# Fitting a minibinder to bacterial dihydrofolate reductase

The surface this binder covers on bacterial dihydrofolate reductase is built largely from loops and helices, where oily leucine, isoleucine and phenylalanine side chains lie among polar and charged ones. The binder is a 63-residue protein of three helices, with the third supplying most of the contacts.

Target sequence: MISFLWAQDEKGVIGRNNQLPWYIPEDLKYFKKTTMGHPIVMGRKTFESIGKPLPGRQNIIITRDENFCAKDCLVLQSKHQLLNWADQQDKEVFITGGAEIFGLFMDKVDRLYVTKIFANIEGDTYFPIIDWSEWELVSSEKGPKNEENPYDYEFQVYERK

Starting binder sequence: DTRERLARLYRELIELIKNPEEKEFVRERLKHLRRMSPEDLFESATALFILIFELREEVEREQ

In silico complex, binder last:
Amino acid sequence: MISFLWAQDEKGVIGRNNQLPWYIPEDLKYFKKTTMGHPIVMGRKTFESIGKPLPGRQNIIITRDENFCAKDCLVLQSKHQLLNWADQQDKEVFITGGAEIFGLFMDKVDRLYVTKIFANIEGDTYFPIIDWSEWELVSSEKGPKNEENPYDYEFQVYERK
Amino acid sequence: DTRERLARLYRELIELIKNPEEKEFVRERLKHLRRMSPEDLFESATALFILIFELREEVEREQ
């Protein structure tokens, strides 16, 4: 099972001026809780920016560079290799980005975990286009709004119809 | 401005990492910050923010 996990506003905004346009610690906790003990998949550029696998999860790096290696990570060279590997897993596999990797797997994703932020956020970076008519909302949970999390937002889960 | 903010994230990450080899890798990334494209800056900042948050939580949980 292949899943996406990300956060956006109602219009699909994910960034502004090369930064997240919000700070919502509860969403970061949700990311950790949802992915903990599961395989997570990222592009090489994303991994190289942090230089360390996220703790407690099998970190998988997608790159066409056959010479790339990363300690304590699984390195795969193609979409096909990941799909074959994921078919042998008992656990849900999370695609965590960046945008190029989301686009690569859009036709194969089974489940969407999206944090919808209900704010009118001006942005210049958008999540790849999704035909939402192909997706059924199966779970929605309001996140807490407070001084540290000053937004209205929901943790939504969609499954392909 | 974005580069300066990203540099602060890298320095914080270096302080949180215990493994010397991982520290050195991050130090090398910090040296190359000036040559990063705008797209790479965004993805780097997002990934760093997540990792730093999780490492801080780990430290707090041990207390």

Every structure and binding outcome here is a computer prediction, with nothing measured in the laboratory. Each mutant is made from the running best, initially the starting design, and compared with it. Residues belong to the binder unless marked as the target's.

## Tryptophan in place of Glu54

Would you class this change in helix 3 as raising affinity, lowering it or leaving it alone? It is predicted to be neutral.

Glu54 lies against target Lys32 and forms a salt bridge with target Arg57. Tryptophan gives up the charge pairing but touches both residues, reaches target Phe31 and Leu54, and hydrogen-bonds to the backbone of target Leu28. The broader contact may simply offset the lost bridge. Glu54 stays.

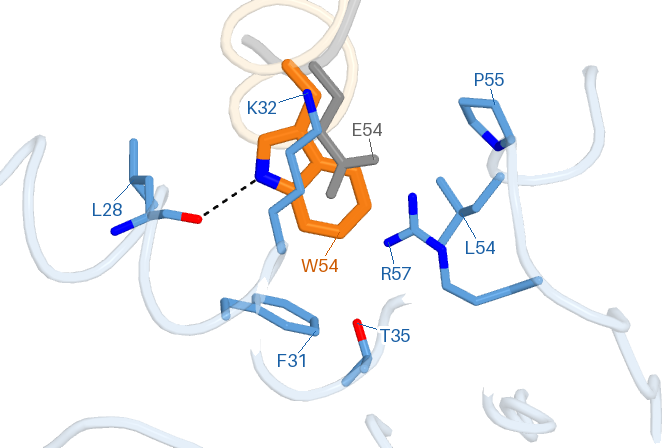
Tryptophan (orange) in place of binder Glu54 (gray), with target residues including Leu28, Phe31, Lys32 and Arg57 in blue. The close-ups each come from a single predicted structure, whose polar contacts are dashed; the description keeps to bonds found in a majority of the models.

## Isoleucine in place of Phe25

Is isoleucine at this helix 2 position a gain or a loss for binding, in your view? Seemingly neither, as the prediction is a wash.

The phenylalanine ring rests on target Gly51, which the smaller isoleucine only grazes. That contact appears to contribute little, and the change is not kept.

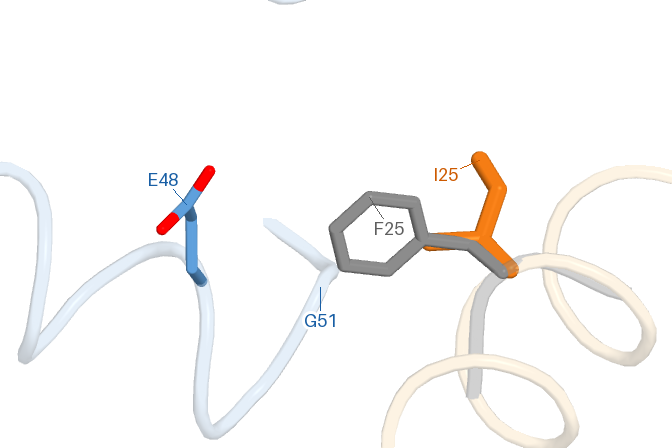
Isoleucine in place of binder Phe25, near target Glu48 and Gly51.

## Threonine in place of Asp40

Which binds more tightly, this mutant or the running best? In the prediction they look equivalent.

Asp40, early in helix 3, forms a salt bridge with target Lys45. Uncharged threonine hardly meets that lysine, which suggests the bridge is dispensable. With nothing gained, Asp40 remains.

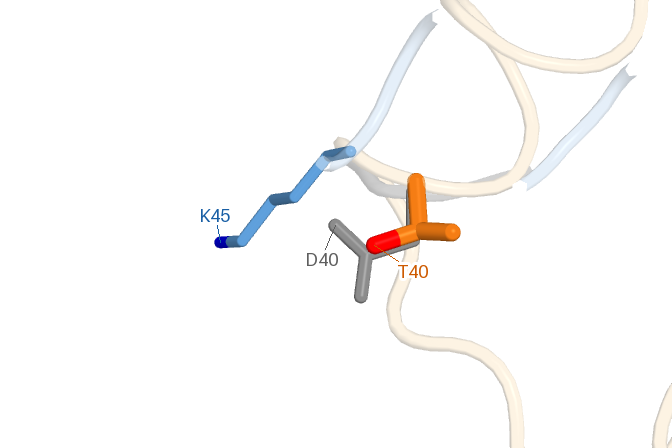
Threonine in place of binder Asp40, beside target Lys45.

## Lysine in place of Arg29

Does exchanging these positive side chains enhance affinity, reduce it or make no difference? Computed affinity is about the same.

From helix 2, Arg29 leans on target Glu48 and hydrogen-bonds to its backbone. Lysine loses the packing but preserves the bond and the charge, which may be enough to stand in. The running best keeps arginine.

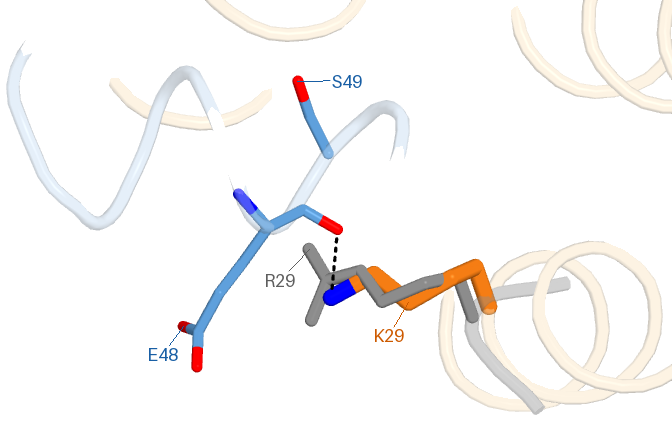
Lysine in place of binder Arg29, with target Glu48 and Ser49.

## Tyrosine in place of Ala47

Would you call this larger side chain in helix 3 a gain or a loss? Predicted binding shows neither.

Alanine only brushes target Thr46, Ser49 and Ile50. Tyrosine fits against target Met42, Thr46, Ile50 and Leu54 and hydrogen-bonds to the backbone of target Lys52, while Asp40 loses its packing against target Lys45. The contacts do not explain why so much added surface brings no benefit. Ala47 stays.

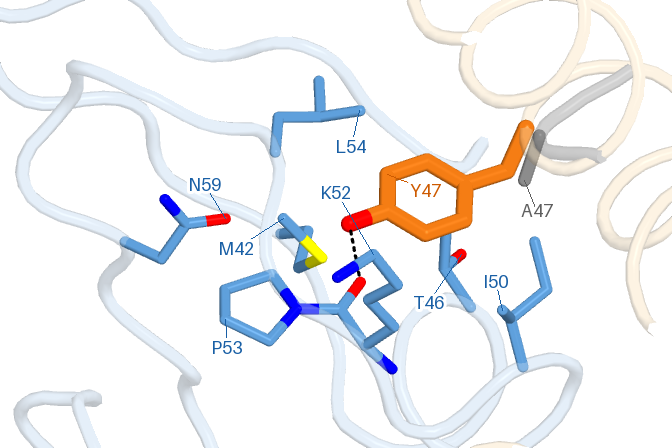
Tyrosine in place of binder Ala47, among target Met42, Thr46, Ile50, Lys52 and Leu54.

## Arginine in place of Thr46

Set this mutant beside the running best: which holds the target more tightly? The mutant is predicted to, and it becomes the running best.

The binder's Thr46, in helix 3, makes only glancing contact with target Leu20. Arginine reaches much farther and hydrogen-bonds to the backbones of target Leu5 and Thr96. Its guanidinium group is well suited to donating bonds to backbone carbonyls, a plausible source of the gain. Elsewhere, Thr2 engages target Gln19 and Phe42 forms a backbone-to-backbone bond with target Asn18, while Phe49 loses contact with target Leu28.

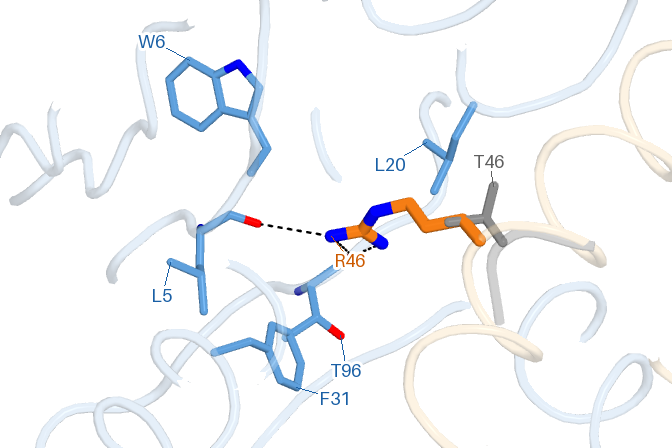
Arginine in place of binder Thr46, with target Leu5, Trp6, Leu20, Phe31 and Thr96.

## Glycine in place of Pro38

Is this change favorable, unfavorable or neutral for affinity? It is predicted to be unfavorable, so Pro38 stays.

Either residue, near the start of helix 3, scarcely touches target Asn18. Although Phe49 regains target Leu28, Thr2 loses its backbone bond to target Gln19, and packing lapses between Tyr10 and target Ser49 and between Phe53 and target Pro25. Rigid proline may set the helix in position better than flexible glycine.

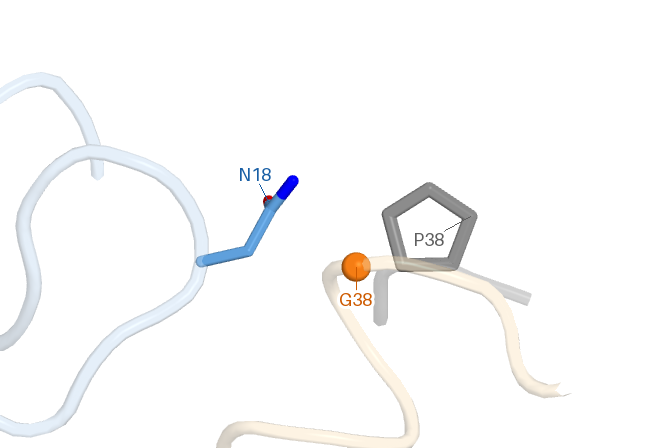
Glycine in place of binder Pro38, near target Asn18.

## Valine in place of Leu13

Do you expect a gain or a loss from shortening this helix 1 side chain? The prediction is a loss of binding, and the change is dropped.

Leucine grazes target Ile50, whereas valine has no lasting target contact. Ser44 gains a hydrogen bond to target Ser49, but Thr2 and Arg46 lose bonds to target Gln19 and Leu5 respectively, and Phe53 leaves target Pro25. Leucine may support the binder's own fold, since valine is both smaller and less suited to helices.

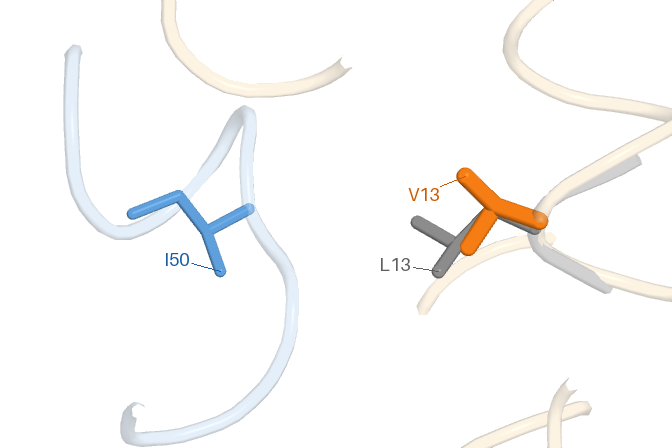
Valine in place of binder Leu13, near target Ile50.

## Tyrosine in place of Arg29

Which is the tighter binder, the tyrosine mutant or the running best? The running best, by prediction, so arginine remains.

Both side chains lie against target Glu48 and Ser49. Elsewhere, Phe42 picks up target Thr125 and Thr2 loses its backbone bond to target Gln19. Because lysine is tolerated here and tyrosine is not, a flexible, positive side chain may be what suits the neighborhood of the target's acidic Glu48.

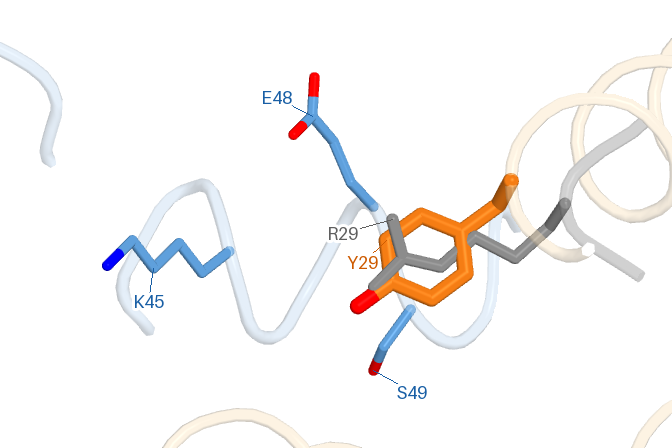
Tyrosine in place of binder Arg29, with target Lys45, Glu48 and Ser49.

## Lysine in place of Asp40

Does reversing this charge strengthen binding, weaken it or leave it unchanged? Modelled binding weakens, and Asp40 is retained.

The salt bridge from this position to target Lys45 disappears, and lysine only skims target Glu48 and Ser49. Glu39 takes over the bridge, but other contacts lapse, including a bond from Glu43 to the backbone of target Ala99. Threonine also gives up the bridge without penalty, so the likelier problem is placing a positive charge near target Lys45.

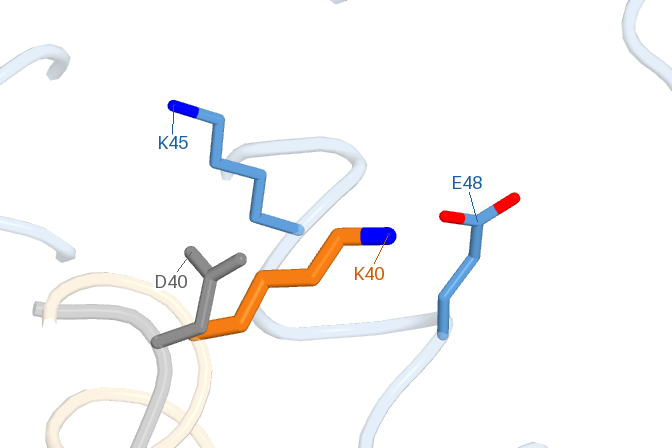
Lysine in place of binder Asp40, with target Lys45 and Glu48.

## Threonine in place of Phe49

Is trading this helix 3 ring for a small polar side chain a gain or a loss? It is a large predicted gain in binding, and the mutant becomes the running best.

Phenylalanine contacts target Leu20 and Tyr23. Threonine keeps both and adds target Leu28. Around it, Phe42 meets target Thr125, Ser44 bonds to target Ser49, and Arg46 settles against target Leu20 while losing its bond to target Leu5. The ring may be too bulky for this spot, so that removing it lets the helix seat better.

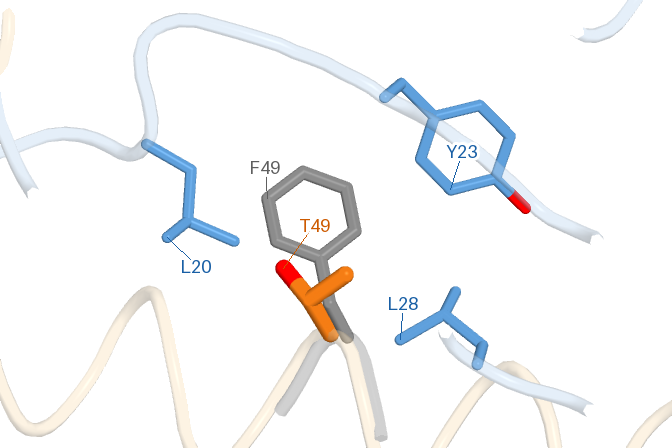
Threonine in place of binder Phe49, with target Leu20, Tyr23 and Leu28.

## Asparagine in place of Phe53

Between this mutant and the running best, which binds more firmly? The running best is computed to, and Phe53 stays.

From helix 3, the ring spreads across target Pro25, Leu28 and Lys29. Asparagine holds only target Leu28, and Glu43 also loses its bond to target Ala99. This patch appears to want a broad nonpolar face that a short amide cannot supply.

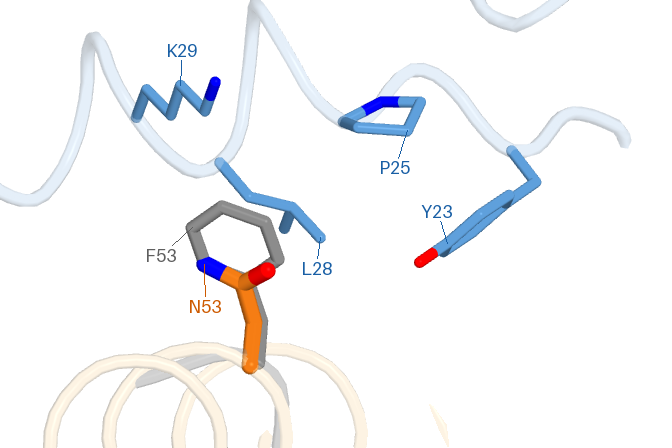
Asparagine in place of binder Phe53, with target Tyr23, Pro25, Leu28 and Lys29.

## Histidine in place of Glu43

How would you categorize this helix 3 change: helpful, harmful or neutral? It sharply reduces predicted affinity and is discarded.

Glutamate rests on target Gly98 and hydrogen-bonds to the backbone of target Ala99. Histidine preserves both interactions and adds packing against that alanine, while Arg46 recovers its bond to target Leu5. The contacts therefore leave the drop unexplained. One possibility is that a negative carboxylate suits the backbone amides here much better than a mostly neutral ring.

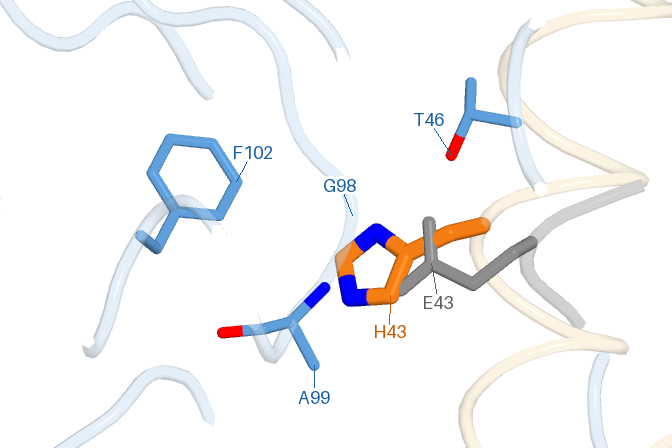
Histidine in place of binder Glu43, with target Thr46, Gly98, Ala99 and Phe102.

## Methionine in place of Phe42

Would you judge methionine here a gain or a loss? For predicted binding, it is a wash.

Phe42, in helix 3, touches target Ile14, Gly15, Asn18, Gln19, Leu20 and Thr125. Methionine retains target Ile14, Asn18 and Gln19, along with the backbone bond to that asparagine. A flexible hydrophobic chain seems able to do the essential work, but Phe42 is kept.

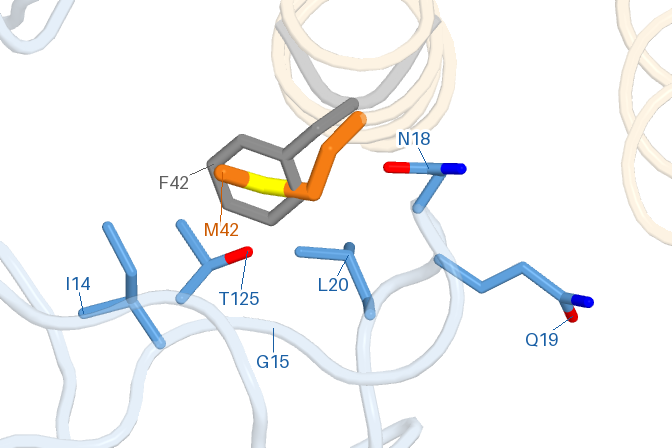
Methionine in place of binder Phe42, among target Ile14, Gly15, Asn18, Gln19, Leu20 and Thr125.

## Alanine in place of Arg61

Does this mutant or the running best grip more tightly? Neither is predicted to have the edge.

Near the end of helix 3, neither side chain makes a persistent target contact, which probably accounts for the tie. Arg61 remains.

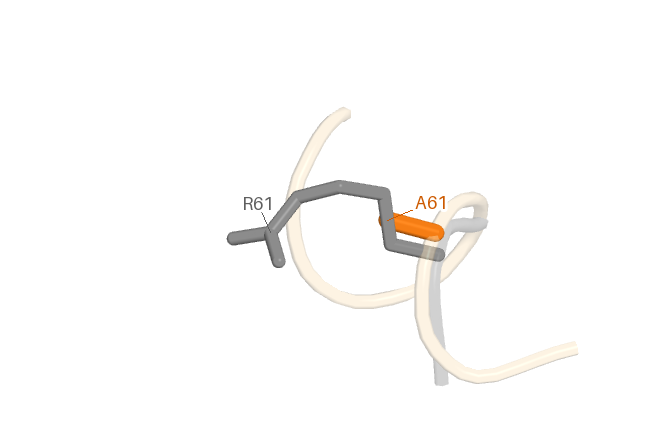
Alanine in place of binder Arg61, with no target residue close enough to draw.

## Asparagine in place of Arg5

Should affinity rise, fall or hold with this helix 1 change? It is predicted to hold about level.

Arginine lies against target Gln19. Asparagine does too and adds a hydrogen bond to it, while Thr2 gains contact with target Asn17. Such a bond may do little more than replace one to water. The change is not carried forward.

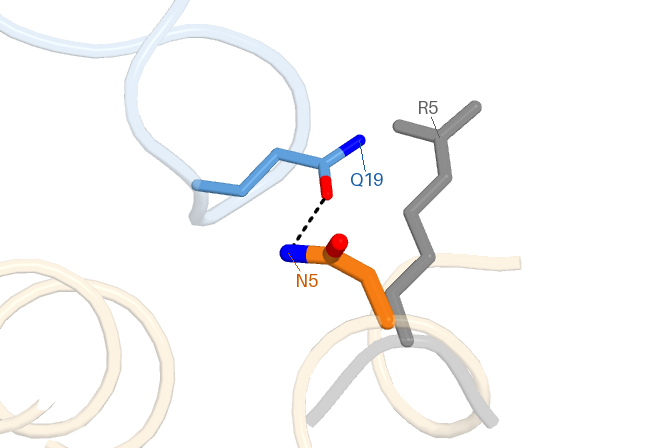
Asparagine in place of binder Arg5, beside target Gln19.

## Histidine in place of Ala45

Is histidine at this helix 3 position a gain or a loss, would you say? Predicted binding gains, and the mutant becomes the running best.

Alanine hardly reaches target Asn18. Histidine lies against target Gln19 and Leu20 and hydrogen-bonds to the latter's backbone. A ring that offers both packing surface and polar nitrogens plausibly suits this loop. Glu43 also switches partners, giving up its bond to target Ala99 to bond with and rest against target Thr46.

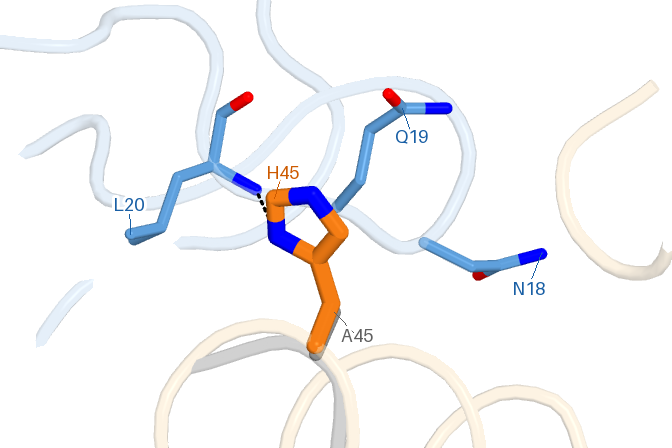
Histidine in place of binder Ala45, with target Asn18, Gln19 and Leu20.

## The resulting design

The best design overall carries histidine in place of Ala45, arginine in place of Thr46 and threonine in place of Phe49. It is predicted to bind far better than the starting design, and its interface is modelled with confidence.

Final binder sequence: DTRERLARLYRELIELIKNPEEKEFVRERLKHLRRMSPEDLFESHRALTILIFELREEVEREQ

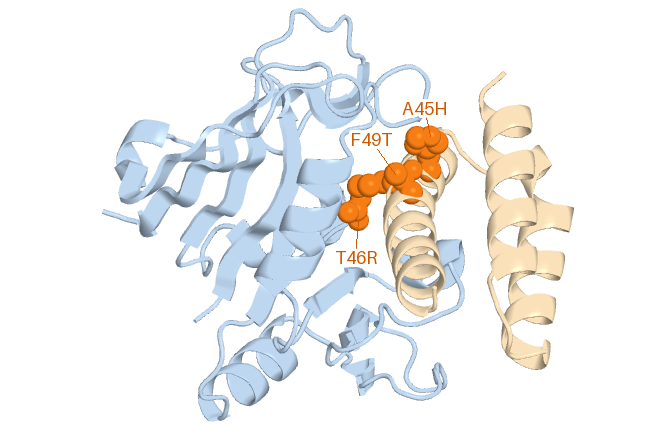
The whole final complex, with the target in pale blue, the binder in pale orange and the changed side chains as orange spheres.

## What this target wants from a binder

The predictions favor an interface carried by helix 3, with side chains that reach the target's backbone: histidine at position 45 for target Leu20 and arginine at 46 for target Thr96. Preferred size depends on location. Small threonine does far better than phenylalanine at 49, yet one turn along, at 53, phenylalanine beats asparagine. Position 43 strongly favors glutamate over histidine, while 42 accepts either phenylalanine or methionine. The binder's Leu48, Ile50 and Leu51 supply further hydrophobic contact, though no mutant tests them.

In supporting roles, the predictions favor Pro38, Leu13 and a positive side chain at 29. They argue against glycine, valine and tyrosine at those respective positions, and against lysine at 40, near target Lys45. Added contact alone is a poor guide, since tyrosine at 47 and tryptophan at 54 both touch more of the target without improving predicted binding.